User: The target is an addiction module antidote protein of the HigA family, from Acidobacteriota.

Target sequence: MVMQEGNIQRRVRPTHPGAVLRHMLEELTTDERDQFATLTPKELAKRLGVPARAINELIHERRAMTADMAIRLSRVFKTTPDIWMNLQKAVDLWDAAQANKNQYAKLRPIAA

Starting nanobody, numbered sequentially: DVQLVESGGGLVQPGGSLRLSCAYSGSGSTVLLTDWYRQAPGKERELVAGISGISKDGADSTNYADSVKGRFTISRDSAKNTVYLQMNSLKPEDTAVYYCNAFFISDVGVGSYWGQGTQVTVSS

A model of the two together, with the target as the first chain:
């Protein structure tokens, strides 16, 4: 019985929520969409009420998405917090599966 | 995921009006920007108008190509998940296939979807 969701069996690492945020900011600040031309990581941090370092570390994938950050982002971008947390969940499951593949393969289901 | 349904195209005389609609749906996704593009035969696709609800004041932000300013109006009805392009004072040069593009975020990432396009023909 396969107990893992499809993300654990993926051939490619799921996109980190920080990379998603980075791509979002890049798209929002293009010249063709210049209504957001000033939404830099620094300006976003100011709107979120967090240090600029927190955003910079997140978009460079050096920091995990937390529930606190997910809630803050959801207010600014009018998303749900679940979008951000689900992105982090997928990465965490994939990373653990890759790092501990042999250890997990030894685990057996509890007999019915 | 986001699904888009475009409507409102047709044949109209110069000086006439049309209203295009882009309706979207999809649980677990948030549409951040909606743009209208157009493509005339033999030409590259070009941005016509864009709208977002993300702004400093919470009001919708809009932008327009110079060629349509004062004639076209983009608007959003959040209750109906629909973006409209009101096209007034239409000219033969406005003849094109008009495409809706939605930029969204979901729990698999960011991306955009294109509608299949709706034909607008301005001819006497």
């Amino acid at each position: 019985m396969v107990m893992q969701e499809g993300n654990i069996q993926r051939r490619v690492r799921p996109t980190h929520p920080g990379a998603v945020l980075r791509h979002m900011l890049e798209e929002l600040t293009t010249d063709e969409r210049d209504q957001f031309a000033t939404l830099t990581p620094k300006e976003l941090a100011k709107r979120l009420g967090v240090p600029a370092r927190a955003i910079n570390e997140l978009i460079h994938e050096r920091r995990a998405m937390t529930a606190d950050m997910a809630i803050r982002l959801s207010r600014v971008f009018k998303t749900t917090p679940d979008i951000w947390m689900n992105l982090q969940k997928a990465v965490d499951l994939w990373d653990a599966a890759q790092a501990n593949k042999n250890q997990y393969a030894k685990l057996r289901p509890i007999a019915a | 995921d986001v699904q888009l349904v475009e409507s409102g195209g047709g044949l109209v005389q110069p000086g006439g009006s049309l209203r295009l609609s882009c309706a979207y749906s999809g649980s677990g996704s948030t549409v951040l920007l909606t743009d209208w593009y157009r493509q005339a035969p033999g030409k590259e696709r070009e941005l016509v108008a864009g709208i977002s609800g993300i702004s400093k004041d919470g009001a919708d932000s809009t932008n327009y190509a110079d060629s349509v300013k004062g004639r076209f109006t983009i608007s959003r009805d959040s209750a109906k998940n629909t973006v409209y392009l009101q096209m007034n004072s239409l000219k033969p040069e406005d003849t094109a296939v008009y495409y809706c593009n939605a930029f969204f975020i979901s729990d698999v990432g960011v991306g955009s979807y294109w509608g299949q396009g709706t034909q607008v023909t301005v001819s006497s």

Model: All structures and binding effects described here are computed, not measured.

User: What happens with isoleucine in place of the binder's Phe103 and threonine in place of Ser106, both in CDR3?

Model: This design is a poorer predicted binder than the start. Phe103 rests against the target's Met24 and Glu27, while Ser106 grazes its Ile83 and Leu87. The variant cannot be placed reliably, and neither substitution can be blamed alone.

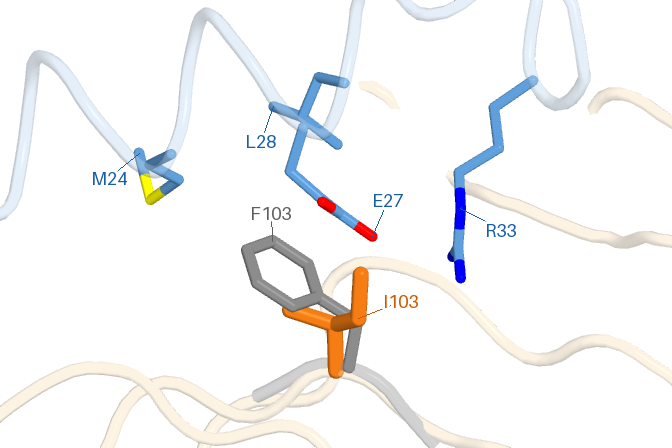
Isoleucine in place of Phe103, overlaid on the earlier pose near Met24, Glu27, Leu28 and Arg33, with the old side chain gray, the new orange and target residues blue. These views use one predicted model apiece and draw its polar contacts as dashes; the text counts only contacts that most of the models share.

User: And phenylalanine in place of Lys56, in CDR2?

Model: Predicted affinity rises, making this the incumbent, the best design so far. Lysine only brushes the target's Arg47, whereas the ring lies against Phe36, Leu39 and Arg47. A greasy side chain probably suits this partly hydrophobic, positively charged patch better. The binder's Arg76 also no longer sits near the target's like-charged Lys78.

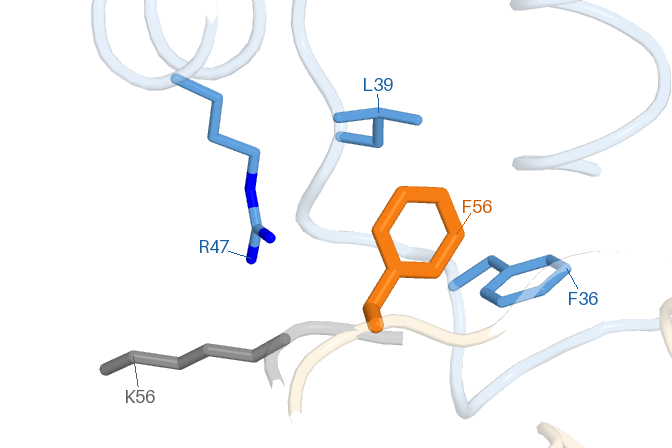
Phenylalanine in place of Lys56, with target Phe36, Leu39 and Arg47.

User: What about isoleucine in place of that Phe56?

Model: Predicted affinity is about the same, so phenylalanine stays. Isoleucine keeps the target's Phe36 but loses Leu39 and Arg47, suggesting that the ring's full reach is dispensable.

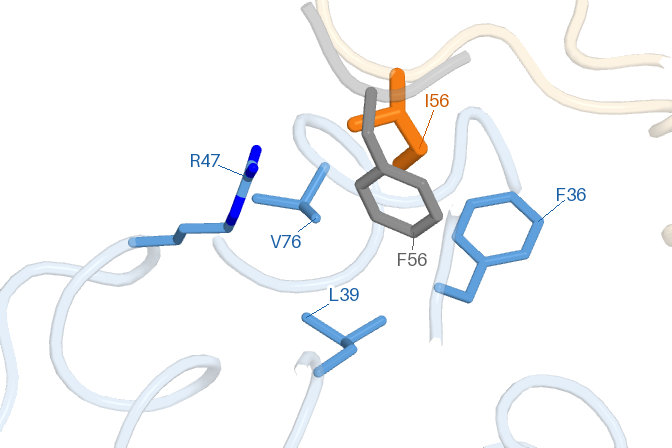
Isoleucine in place of Phe56, with target Phe36, Leu39, Arg47 and Val76.

User: Aspartate in place of Gly28, in CDR1?

Model: The score hardly moves, and the incumbent stands. Either residue only skims the target's Ile83, so the added charge has no evident partner.

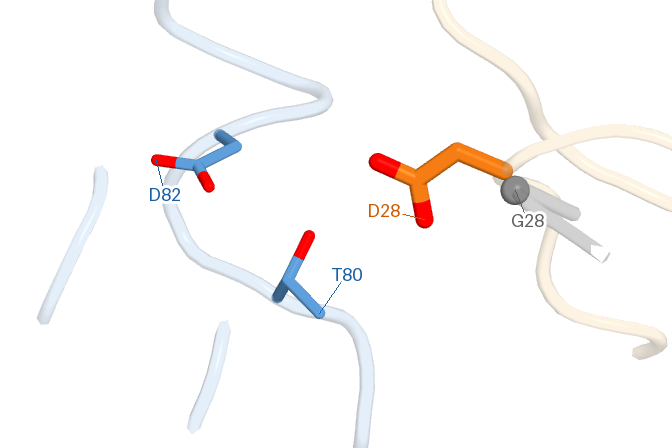
Aspartate in place of Gly28, with target Thr80 and Asp82.

User: How does threonine fare in place of Asp107, in CDR3?

Model: The modelled interaction gets weaker, so aspartate is kept. It sits against the target's Asn86 and hydrogen-bonds to it. Threonine may be unable to reproduce that bond, though the variant's pose is too uncertain to tell.

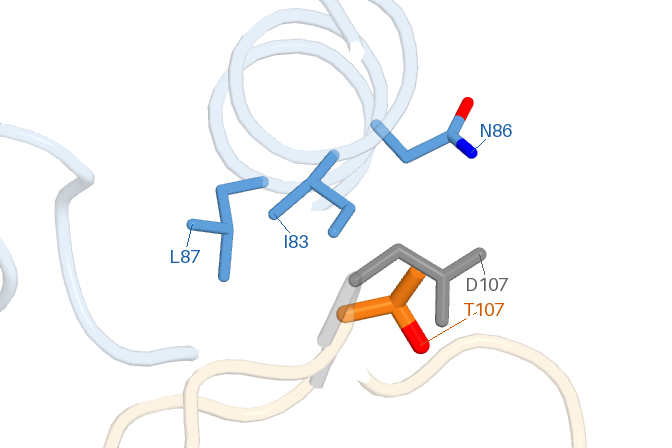
Threonine in place of Asp107, with target Ile83, Asn86 and Leu87.

User: Valine in place of Phe103?

Model: This is inferior to the incumbent by the score. Phenylalanine leans on the target's Glu27, and with valine no dependable pose emerges. A small, branched side chain plausibly cannot cover the same surface.

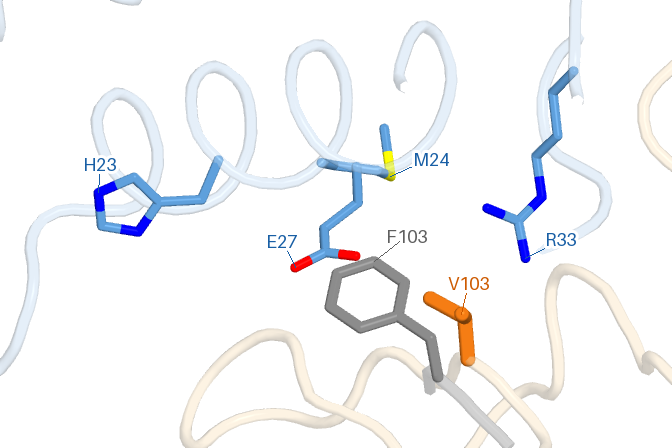
Valine in place of Phe103, with target His23, Met24, Glu27 and Arg33.

User: Methionine in place of Thr34, in CDR1?

Model: Predicted binding is essentially unchanged, and the substitution is not adopted. Threonine has no consistent contact with the target, and the longer methionine merely grazes its Arg33.

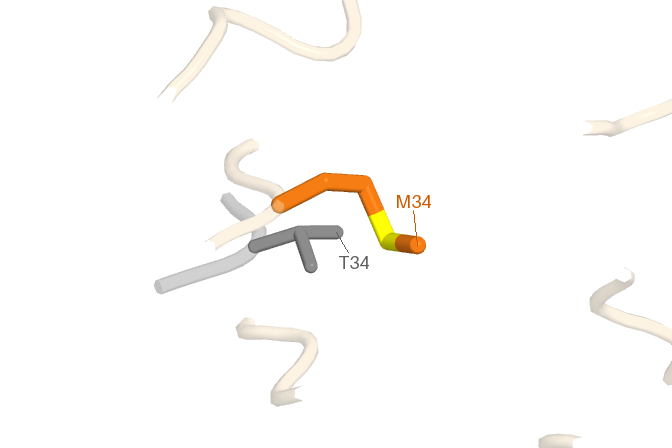
Methionine in place of Thr34, with no target residue near enough to draw.

User: What about tyrosine in place of Ser52, in CDR2, with alanine in place of Ser106?

Model: Predicted affinity falls sharply, and both are dropped. Ser52 nestles against the target's Phe36, while Ser106 lightly touches its Ile83 and Leu87. Tyrosine might crowd Phe36, but the variant has no trustworthy pose and the two effects cannot be separated.

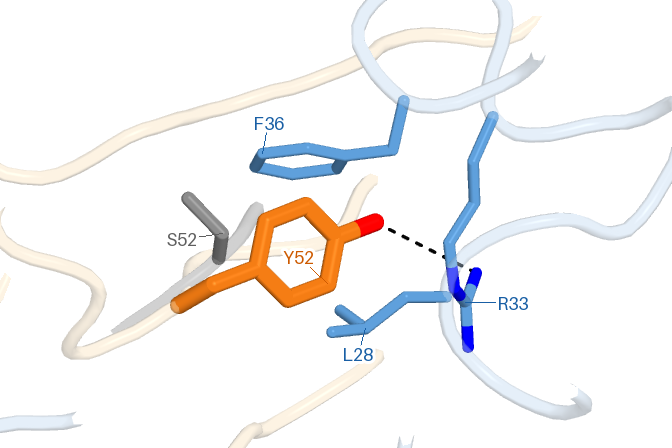
Tyrosine in place of Ser52, with target Leu28, Arg33 and Phe36.

User: Arginine in place of Ser112, in CDR3?

Model: This is expected to enhance affinity and becomes the incumbent. Serine makes no lasting contact, whereas the long, positive arginine reaches the target's Glu27. Their salt bridge is the likely source of the gain.

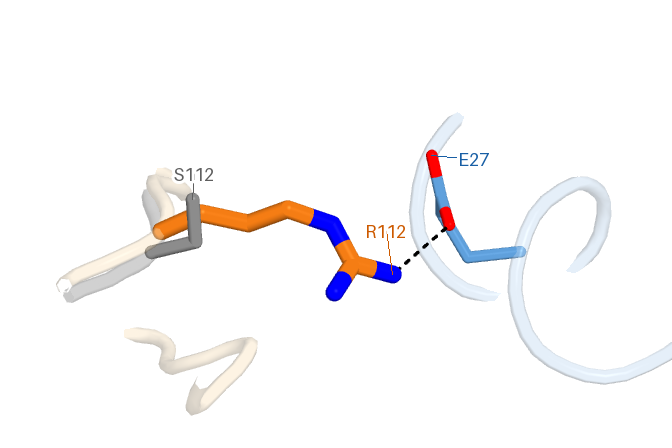
Arginine in place of Ser112, with target Glu27.

User: Tyrosine in place of Gly28, together with alanine in place of Val110, in CDR3?

Model: The pair is superior by the score, and both carry forward. Gly28 brushes the target's Ile83, but tyrosine finds no steady partner. Position 110 trades the target's Met24 for Val20.

Elsewhere, the binder's Ser29, Leu32 and Leu47 gain contact with the target's Ile83, Leu28 and Glu32, respectively. The binder's Ile54 loses the target's Lys78, and its Ile105 loses Val20 and Trp84. The interface seems to resettle, and neither substitution can take sole credit.

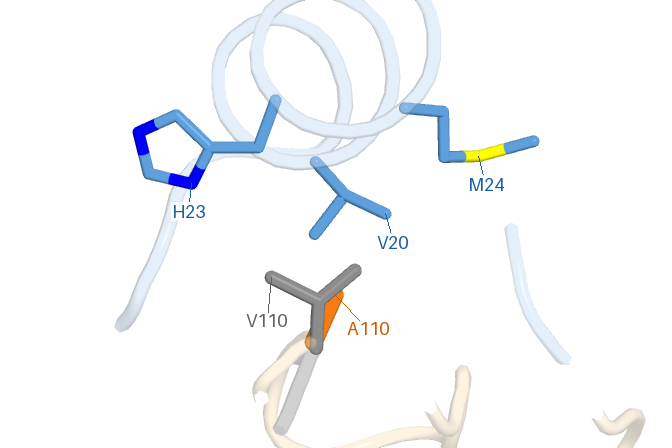
Alanine in place of Val110, with target Val20, His23 and Met24.

User: Glycine in place of Ile105, in CDR3?

Model: The modelled interaction weakens, so isoleucine remains. It packs against the target's Met24 and Ile83, which glycine hardly reaches, and the binder's Leu47, Ser61 and Ala110 also lose contacts. Removing the side chain probably uncovers a hydrophobic patch and loosens the loop.

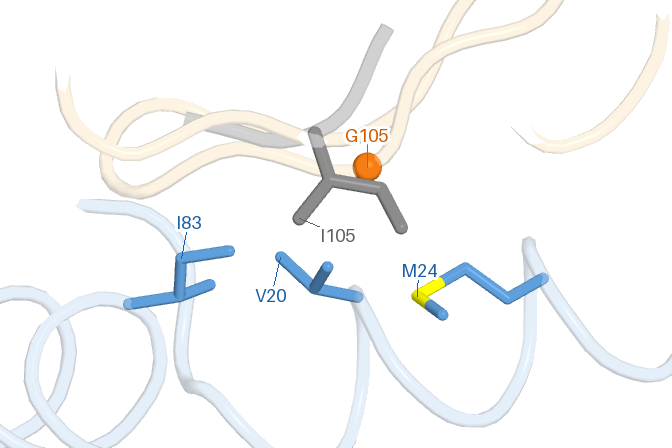
Glycine in place of Ile105, with target Val20, Met24 and Ile83.

User: Asparagine in place of Arg112?

Model: This is a much poorer predicted binder, and arginine stays. The short, neutral asparagine only grazes the target's Glu27, forfeiting the salt bridge, and the binder's Ser61 loses its hydrogen bond to the target's Gln35. Arginine does lie near the target's positive Arg33, but the bridge apparently outweighs any repulsion.

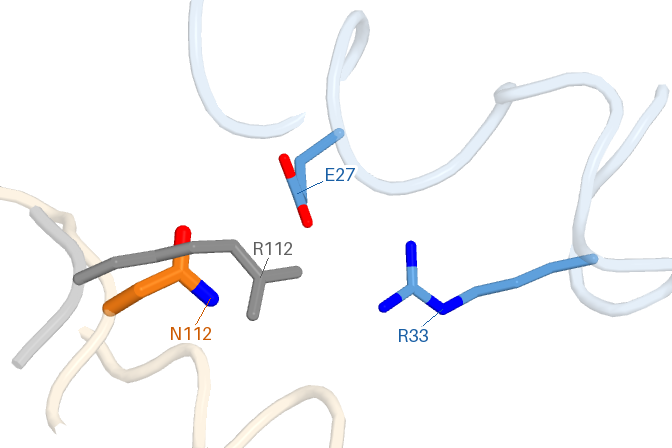
Asparagine in place of Arg112, with target Glu27 and Arg33.

User: Aspartate in place of Ser29, in CDR1?

Model: The modelled interaction gets stronger, giving a new incumbent. Serine rests on the target's Ile83. Aspartate keeps that, extends to Thr79 and Thr80, and hydrogen-bonds to both the backbone and side chain of Thr80. This grip on a target loop seems to outweigh the binder's lost contacts, Ile54 with target Leu28 and Ser61's bond to target Gln35.

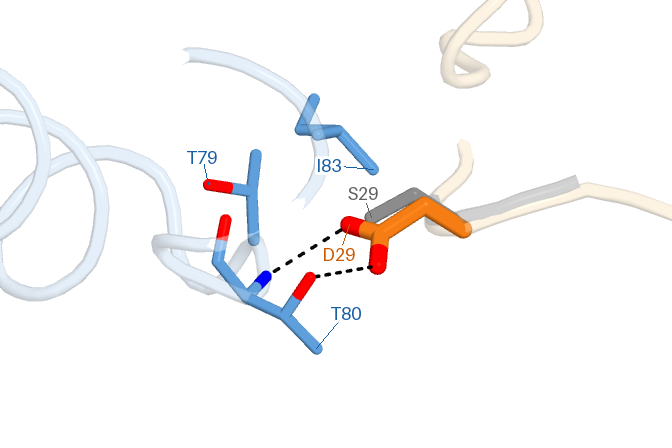
Aspartate in place of Ser29, with target Thr79, Thr80 and Ile83.

User: Glutamine in place of that Asp29, plus tyrosine in place of Phe103?

Model: Predicted affinity falls steeply, so neither is kept. Glutamine preserves the bonds to the target's Thr80 but leaves Ile83, and tyrosine holds the target's Met24 and Glu27 but not His23. The binder's Asp107 loses target Ile83 and its bond to Asn86, and Ser61 slips off target Gln35. Either substitution could be responsible.

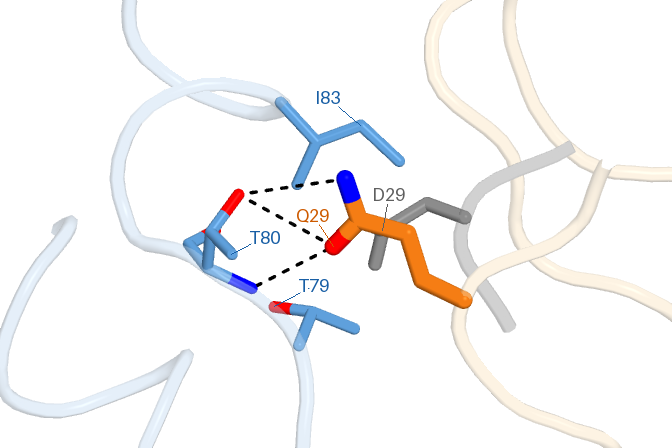
Glutamine in place of Asp29, with target Thr79, Thr80 and Ile83.

User: Tyrosine in place of Phe103, with serine in place of Gly109, also in CDR3?

Model: This design is inferior by the score, leaving the incumbent unchanged. Tyrosine meets the target's His23, Met24 and Glu27 just as phenylalanine does. Glycine skims the target's Val20 and Leu87, and serine only Leu87. The binder's Ile54 and Ser61 even regain their lost contacts, so the contacts leave the decline unexplained.

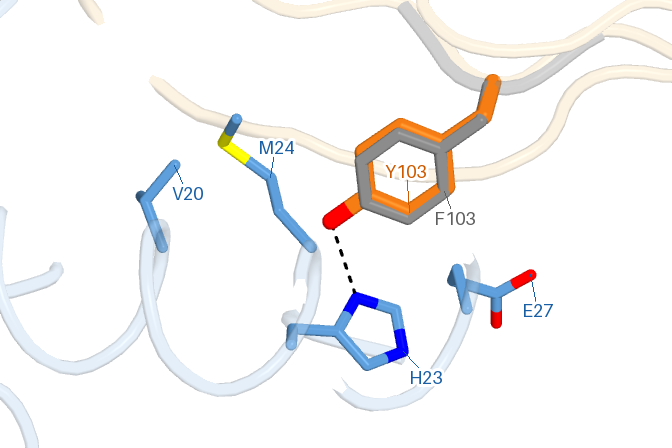
Tyrosine in place of Phe103, with target Val20, His23, Met24 and Glu27.

User: Tryptophan in place of Phe103?

Model: This is expected to reduce affinity greatly, so phenylalanine stays. Tryptophan touches the same target residues, His23, Met24 and Glu27, and the binder's Asn63 gains a hydrogen bond to target Arg33. The contacts do not account for the drop, though the larger ring may fit awkwardly.

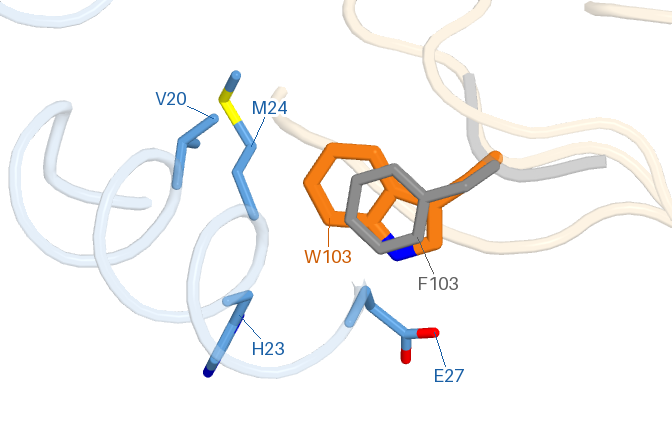
Tryptophan in place of Phe103, with target Val20, His23, Met24 and Glu27.

User: Tyrosine in place of Phe56?

Model: The score is about level, and the incumbent holds. Tyrosine keeps the target's Phe36 and Arg47, hydrogen-bonds to Arg47 and rests on Gln35, but gives up Leu39 and a backbone hydrogen bond to Gln35. The binder's Ile54 regains target Leu28. Gains and losses seem to cancel.

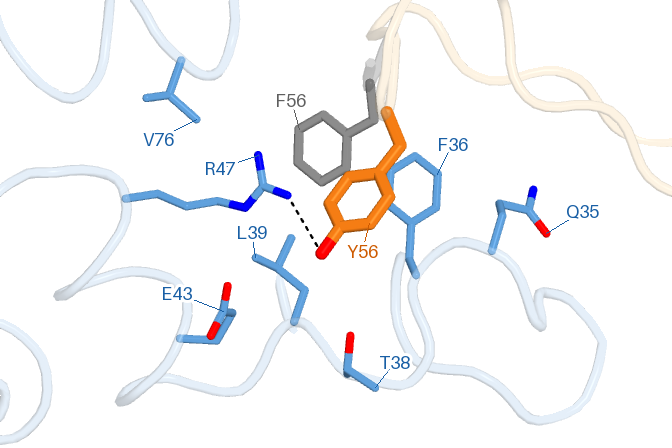
Tyrosine in place of Phe56, with target residues including Gln35, Phe36, Leu39 and Arg47.

User: Leucine in place of Phe56?

Model: Predicted affinity barely changes, so phenylalanine is retained. Leucine covers the target's Phe36 and Leu39 but loses Arg47 and the backbone bond to Gln35, which bonds to the binder's Ser61 instead. Contact with Phe36, common to all the uncharged residues tried here, may be what matters.

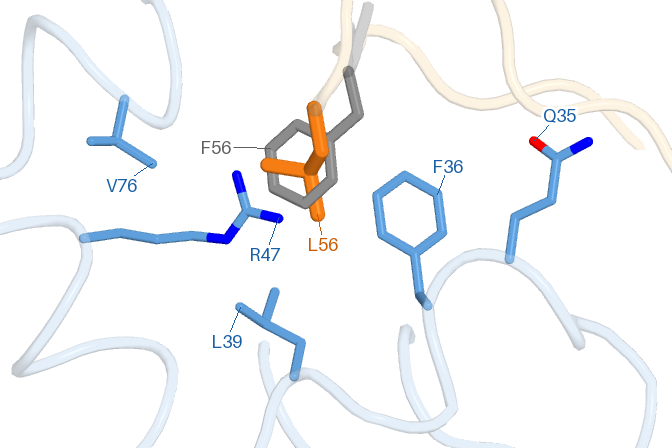
Leucine in place of Phe56, with target Gln35, Phe36, Leu39, Arg47 and Val76.

User: Which design is best overall?

Model: The one carrying Tyr28, Asp29, Phe56, Ala110 and Arg112. It is a far better predicted binder than the start, with a confidently modelled interface.

Its sequence: DVQLVESGGGLVQPGGSLRLSCAYSGSYDTVLLTDWYRQAPGKERELVAGISGISFDGADSTNYADSVKGRFTISRDSAKNTVYLQMNSLKPEDTAVYYCNAFFISDVGAGRYWGQGTQVTVSS

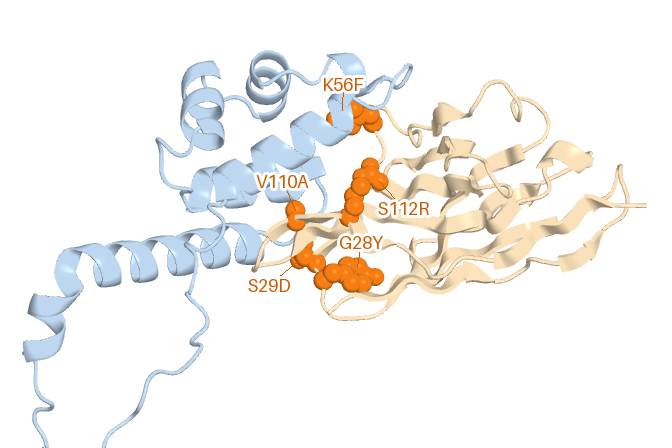
The whole final complex, with the target pale blue, the binder pale orange and side chains that differ from the start as orange spheres.

User: What does this target want from a binder?

Model: The predictions favor hydrophobic packing supported by well-placed polar groups. On the binder, that means phenylalanine at 103 against the target's His23, Met24 and Glu27, and isoleucine at 105 against Met24. Position 56 takes a sizeable uncharged residue, aromatic or aliphatic, beside the target's Phe36. The binder's Leu32, Leu33 and Ile54, never varied, cover further surface around the target's Leu28, Phe36 and Phe77.

The favored polar contacts are the binder's Arg112 with target Glu27, Asp29 with target Thr80, and Asp107 with target Asn86. Tyr28 and Ala110 are supported only as a pair.

The predictions argue against lysine at 56, valine or tryptophan at 103, glycine at 105, threonine at 107 and a short, neutral residue at 112. Isoleucine or tyrosine at 103 and tyrosine at 52 are also suspect, though they appear only alongside other substitutions.